A nanobody against a bacterial putative pterin-4-alpha-carbinolamine dehydratase

The starting design is a 122-residue nanobody that sits on a helical surface of a bacterial putative pterin-4-alpha-carbinolamine dehydratase, mainly through CDR2 and CDR3. All structures and changes in binding described here are computed, not measured.

Target sequence: MAALSKAEIQEKLKSLPEWSLAGNEIHRKFTLKSFMPAIAFVNKIAEAAEQANHHPDITINYNQVSINLSTHSEGGITQKDFQLAETLDKIYSAGS

Starting nanobody: QVQLQESGGGLVQPGGSLRLSCAASGYNDDNSVMNWVRQAPGEGREWVSGILLFIDLPYYADSVKGRFTIARDNVKNTLYLLMDSLKSDDTAVYYCARRKIIGGRLQTFDYWGQGTQVTVSS

Here is the predicted structure of the unmutated complex.
């Protein structure tokens, strides 16, 4: 698995409209109703990350959960990052 | 075509337990959320619990957290709702129902079972 070119990243982002390129990472902010739902969402993300053996950077600000994804071992953004991003969107949607 | 059939309802005393089953056929979509929805007499439908199938990830309404457990048997395509510590206001018809996630968005319910009656009374 190799780091994607910027052109490849931009193409993949077209199918993930809530995600954006932020430096050498892809990023999305998720908004929950309040703090405890945000924590519950993070625990669900953690389960998915463990199953994928691929872990995001997670920041929690009250009801907002910011996710950054990259593949450190490849020095960039890979297909793994996009696969987990898609999974996280599904987890968020199922909770809505 | 998806077909959903609930069973396991009945009359139970407060504090009691029941297990509901939903036999499902005609679906295997990893983008499906399978759900339990209930309707008390004279009330609208209230979502109770759901499970995102591809990772077996459960979701619960606040009113049932800690008392109800959703689970499924992948081999049999059967969805369960284990209900403990039942209260009189859990009395309702319980439906099994499906939603899909398309393009990252949760769709409206597209298939419903016929329902199974749960009555909690002393």

Numbering runs sequentially along each chain, without an antibody scheme. In CDR2, Leu52, Phe54, Ile55 and Leu57 together cover the target's Lys44, Gln51, Thr87, Lys90, Ile91 and Ala94. The binder's Tyr59 lies against target Lys44, Ala94 and Gly95 and hydrogen-bonds to the backbone of Ile91. From CDR1, Asn31 hydrogen-bonds to target Lys90, while Ile101, Gly104 and Leu106 of CDR3 gather around target Ser93.

Once Asn28Ile and Thr108Ser are made, the first mutant is predicted to grip the target about as tightly as the starting design. Neither position makes a lasting contact before or after. The binder's Leu106 gains a backbone hydrogen bond to target Ser93 without evident benefit, and the starting design stays.

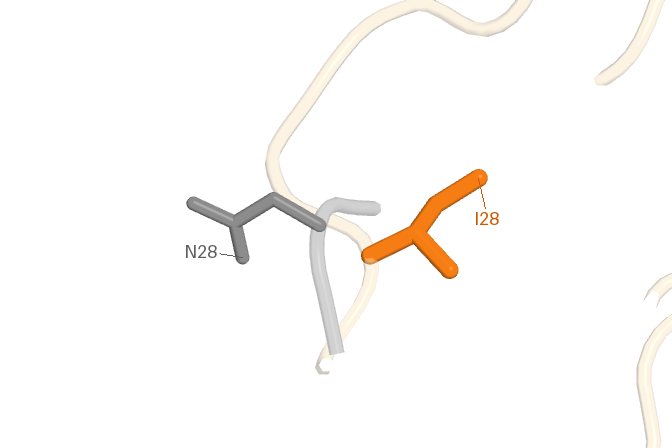
Asn28Ile, with the old side chain gray and the new one orange; target residues, blue in close-ups, are too distant to appear here. Here and below, any dashes link polar atoms that lie close in one sampled model; the text follows the consensus of the predictions, so the two can differ.

After Ile101Leu and Arg105Gln, the modelled binder holds on more loosely than the starting design. Ile101 rests against target Lys90 and Ser93, whereas leucine keeps only Lys90, and the binder's Leu52 loses its own contact with that lysine. Position 105 just grazes Ser93 either way, so the change of shape at 101 is the likelier cause, though it is not tested alone.

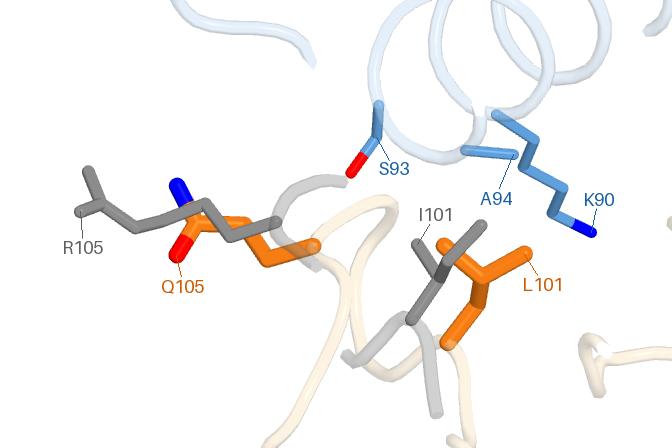
Ile101Leu and Arg105Gln beside target Lys90, Ser93 and Ala94.

Together, Phe54Leu and Tyr59Pro sharply decrease predicted affinity. Phe54 normally lies on target Thr87 and Lys90, and Tyr59 supplies both packing and a hydrogen bond. The mutant cannot be placed reliably, so its new contacts are unknown. Losing either ring could matter, as could proline's constraint on the backbone.

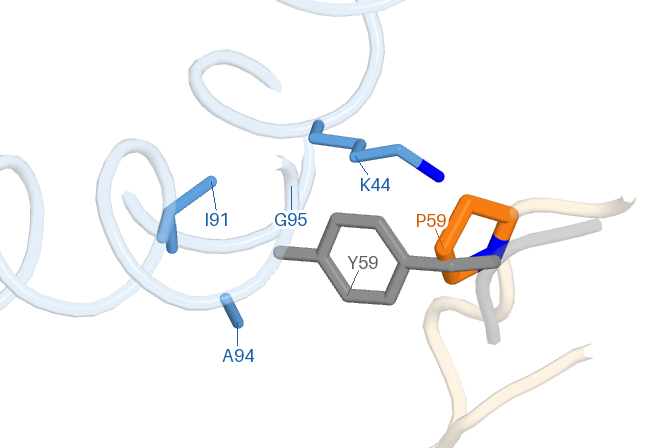
Tyr59Pro laid onto the earlier pose, with target Lys44, Ile91, Ala94 and Gly95.

The computed affinity of the single mutant Tyr59Val also falls far below that of the starting design. No dependable pose emerges. Valine is hydrophobic, but presumably too short to span target Lys44, Ala94 and Gly95, and it has no hydroxyl to offer the backbone of Ile91.

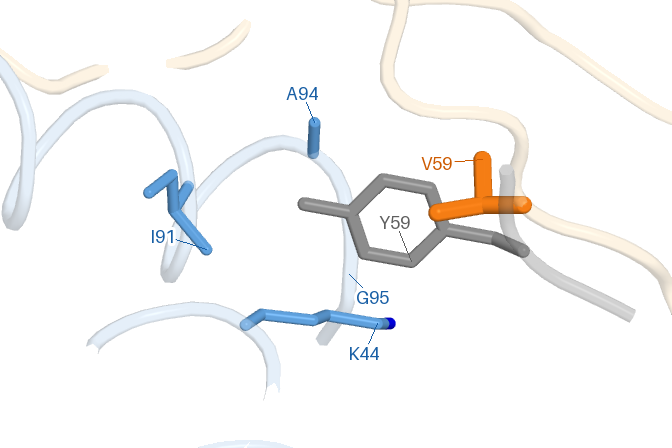
Tyr59Val with target Lys44, Ile91, Ala94 and Gly95.

One would expect the mutant carrying Pro58Thr and Ile101Tyr to bind more tightly than the starting design. Thr58 keeps the backbone hydrogen bond that proline makes to target Lys44. Tyr101 still leans on target Lys90 and adds hydrogen bonds to its backbone and to Ser93, which an isoleucine side chain cannot make. Meanwhile, the binder's Ile55 trades target Ile91 for Ala48, and Gly104 loses its backbone bond to Ser93. The tyrosine's bonds are a plausible source of the gain, but Thr58 may contribute. Both are carried forward in the best design so far.

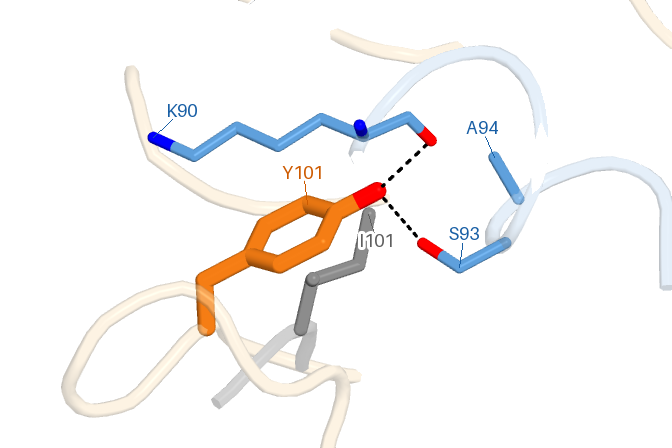
Ile101Tyr with target Lys90, Ser93 and Ala94.

With Ile55Gly, Tyr101Ile and Thr108Pro in place, the binder is predicted to grip far more loosely than the best design so far. Glycine gives up the packing on target Ala48 and Gln51, Ile101 touches Lys90 and Ala94 without the tyrosine's hydrogen bonds, and position 108 remains out of contact. The pose shifts, separating binder Phe54 from target Lys90 and binder Leu57 from target Glu47. Several losses probably add up.

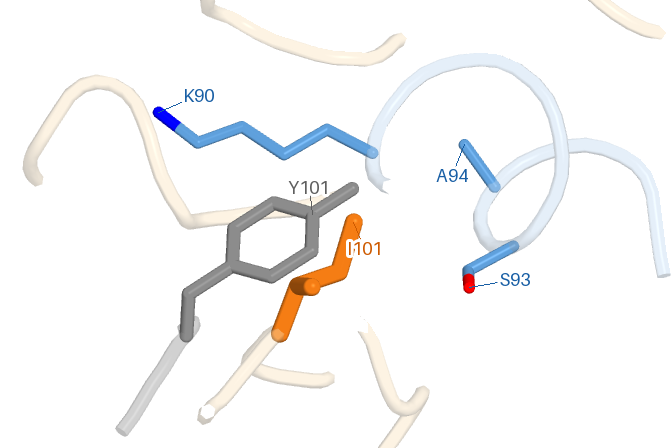
Tyr101Ile with target Lys90, Ser93 and Ala94.

After Phe54Asp and Leu57Glu, the modelled hold is looser than that of the best design so far. Both acids form salt bridges, Asp54 with target Lys90 and Glu57 with Lys44. However, the ring's packing on Thr87 and Lys90 is gone, as is the leucine's on Glu47 and Ile91, and Glu57 brings a negative charge close to target Glu47. The bridges apparently fail to repay the lost packing and the repulsion.

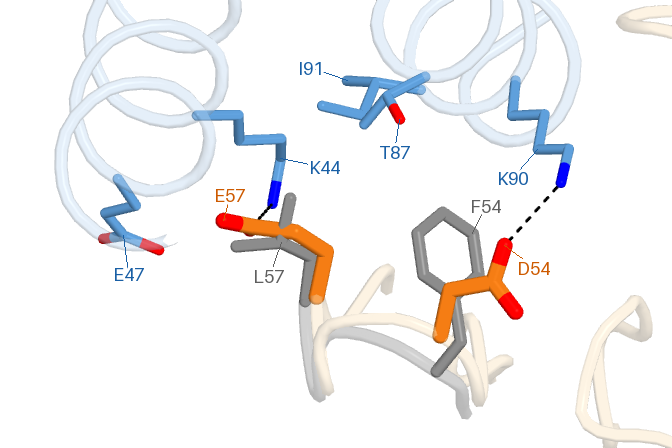
Leu57Glu and Phe54Asp among target Lys44, Glu47, Thr87, Lys90 and Ile91.

The Ile55Tyr substitution decreases predicted affinity. Isoleucine sits against target Ala48 and Gln51, while tyrosine instead contacts and hydrogen-bonds to Thr87. The binder's Phe54 loses both Thr87 and Lys90, which suggests that the larger side chain gains its bond by displacing its neighbour.

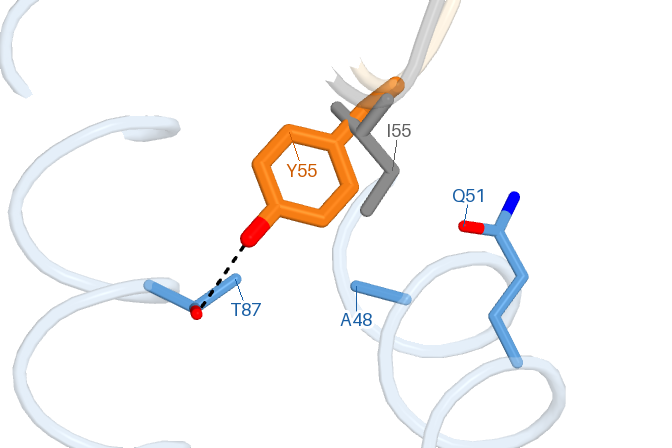
Ile55Tyr with target Ala48, Gln51 and Thr87.

Computed affinity drops steeply for the mutant combining Phe54Tyr, Tyr59Phe and Tyr101Leu. It has no trustworthy pose to inspect. The hydroxyls at 59 and 101 are both removed, and presumably their bonds to the target backbone go too, but this cannot be separated from the effect of adding a hydroxyl at 54.

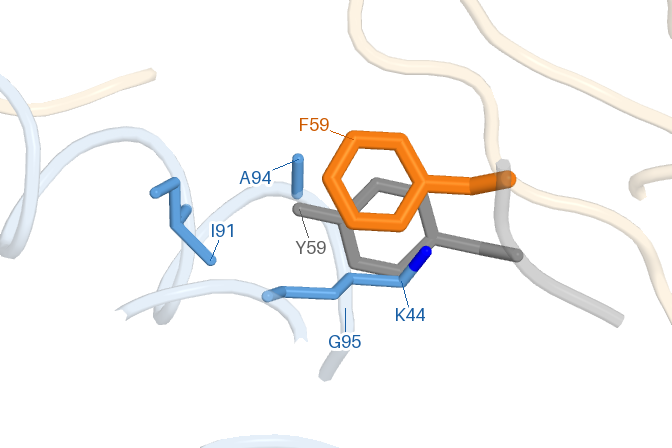
Tyr59Phe with target Lys44, Ile91, Ala94 and Gly95.

One would expect the mutant with Asn31Arg, Leu57Asp and Tyr101Asn to bind much more weakly than the best design so far. Its placement is uncertain. Judging from the earlier pose, arginine would put a positive charge by target Lys90, aspartate a negative one by Glu47, and Asn101 would lack the ring that lies on Lys90. Any of these could hurt.

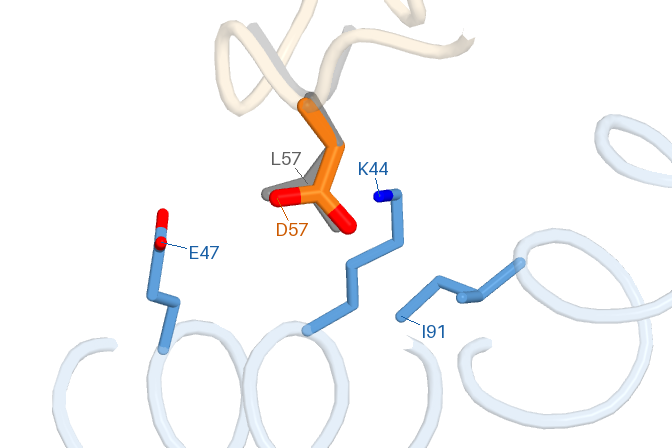
Leu57Asp laid onto the earlier pose, with target Lys44, Glu47 and Ile91.

Once Tyr59Gln is made, the predicted grip is far looser than that of the best design so far. The binder finds no convincing position. Glutamine can donate a hydrogen bond, so that ability alone seems insufficient without a broad ring against target Lys44, Ala94 and Gly95.

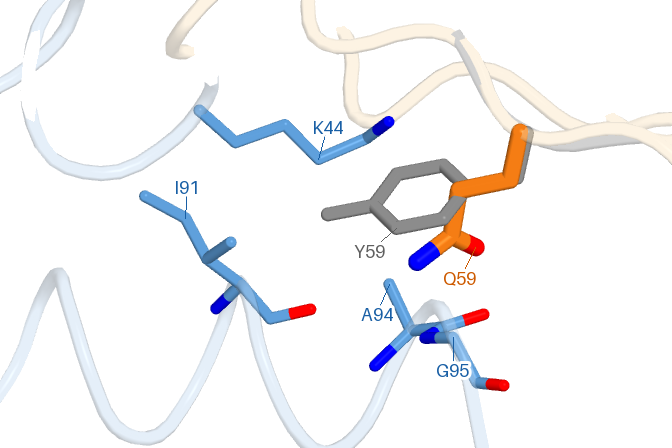
Tyr59Gln with target Lys44, Ile91, Ala94 and Gly95.

After Tyr59Ala, the modelled binder likewise holds on far more loosely, again without a reliable pose. A methyl group can reproduce neither the tyrosine's reach nor its bond to target Ile91. Taken with valine and glutamine, this points to a need for the large aromatic side chain.

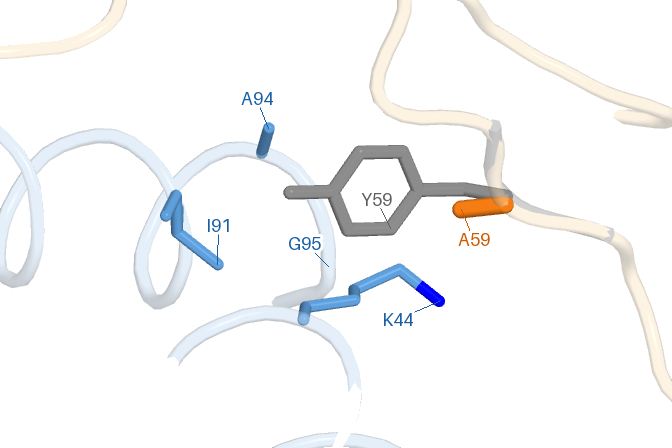
Tyr59Ala with target Lys44, Ile91, Ala94 and Gly95.

The combination of Asn28Thr, Gly104Ala and Arg105Lys increases predicted affinity over the best design so far. Gly104 only brushes target Lys90, whereas alanine, with its added methyl, settles against Asp89. Lys105 just reaches Ser93, and position 28 stays out of contact. Elsewhere, the binder's Leu52 gains contact with target Ala94, and Ile55 and Leu106 gain backbone hydrogen bonds to Gln51 and Ser93, respectively. The loops seem to seat better, though no single substitution can take the credit. All three are kept.

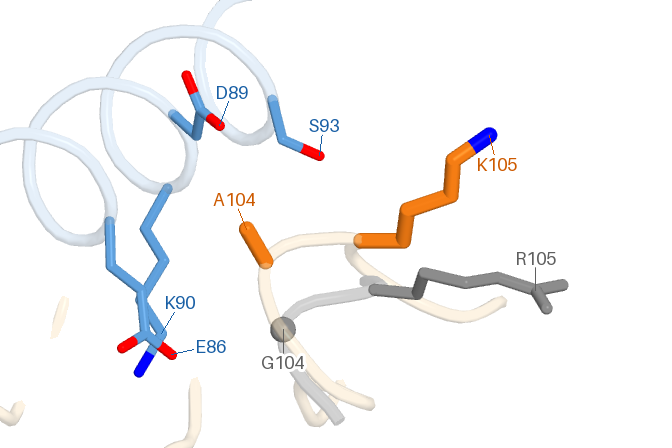
Gly104Ala and Arg105Lys near target Glu86, Asp89, Lys90 and Ser93.

For the mutant with Phe54Leu and Tyr101Ile, computed affinity falls far below this new best. No pose can be assigned with confidence. Both rings that lie against target Lys90 are replaced by aliphatic side chains, and isoleucine cannot supply the tyrosine's bond to that residue's backbone, which may explain the loss.

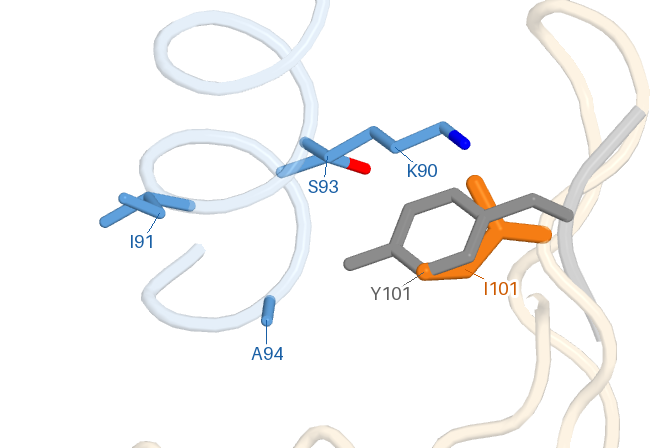
Tyr101Ile laid onto the earlier pose, with target Lys90, Ile91, Ser93 and Ala94.

One would expect Leu106Gln to bind much more weakly than the best design so far. Leucine rests on target Ala94 and makes a backbone hydrogen bond to Ser93, while the mutant has no dependable placement. Glutamine could in principle keep a backbone bond, so the likely problem is a polar amide facing the alanine's methyl group.

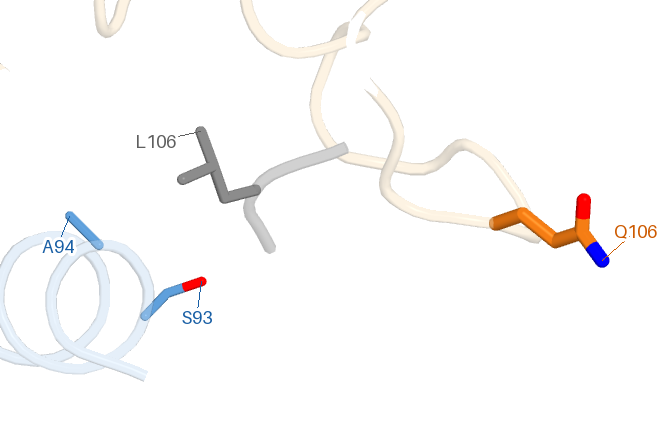
Leu106Gln laid onto the earlier pose, with target Ser93 and Ala94.

Once Phe54Gln is made, the binder is predicted to grip more tightly than the best design so far. Phenylalanine only lies against target Thr87 and Lys90, whereas glutamine hydrogen-bonds to both. The binder's Ile55 also regains target Ile91, while Leu52 loses Ala94. A neutral amide seems well matched to a hydroxyl and an amine. The earlier aspartate was shorter and charged, but came with Leu57Glu, so that comparison is imperfect. Gln54 is kept.

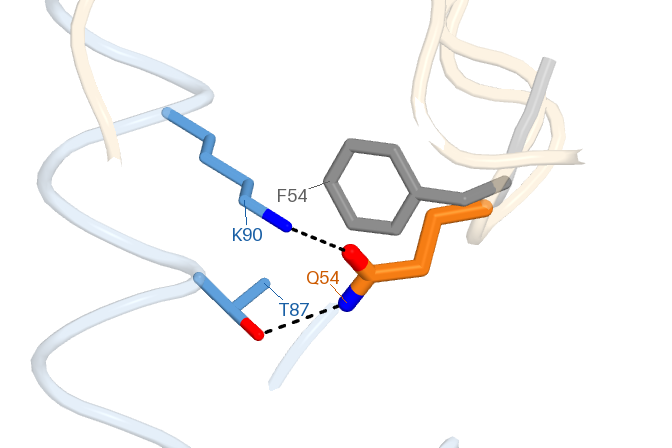
Phe54Gln with target Thr87 and Lys90.

This last mutant is the best overall, carrying Asn28Thr, Phe54Gln, Pro58Thr, Ile101Tyr, Gly104Ala and Arg105Lys. It is predicted to bind far more tightly than the starting design, and its interface is modelled with confidence.

Final nanobody: QVQLQESGGGLVQPGGSLRLSCAASGYTDDNSVMNWVRQAPGEGREWVSGILLQIDLTYYADSVKGRFTIARDNVKNTLYLLMDSLKSDDTAVYYCARRKYIGAKLQTFDYWGQGTQVTVSS

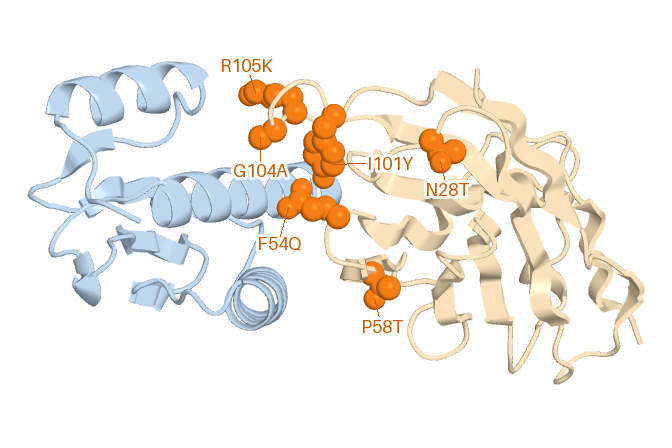
The final complex, with the target pale blue, the binder pale orange and the side chains that differ from the start as orange spheres.

The predictions favor a binder that combines nonpolar packing around target Ile91 and Ala94 with neutral hydrogen-bonding groups around Thr87 and Lys90. The clearest evidence is for tyrosine at binder position 59, leucine at 106, glutamine at 54, and isoleucine rather than a bulky ring at 55. Combined substitutions lend less direct support to tyrosine at 101, alanine at 104, leucine at 57 and asparagine at 31, while position 58 bonds through the backbone with either residue tried. The predictions argue against replacing Tyr59, making 106 polar, returning 101 to an aliphatic side chain, or putting an acid at 57 beside target Glu47, even where it can form a salt bridge.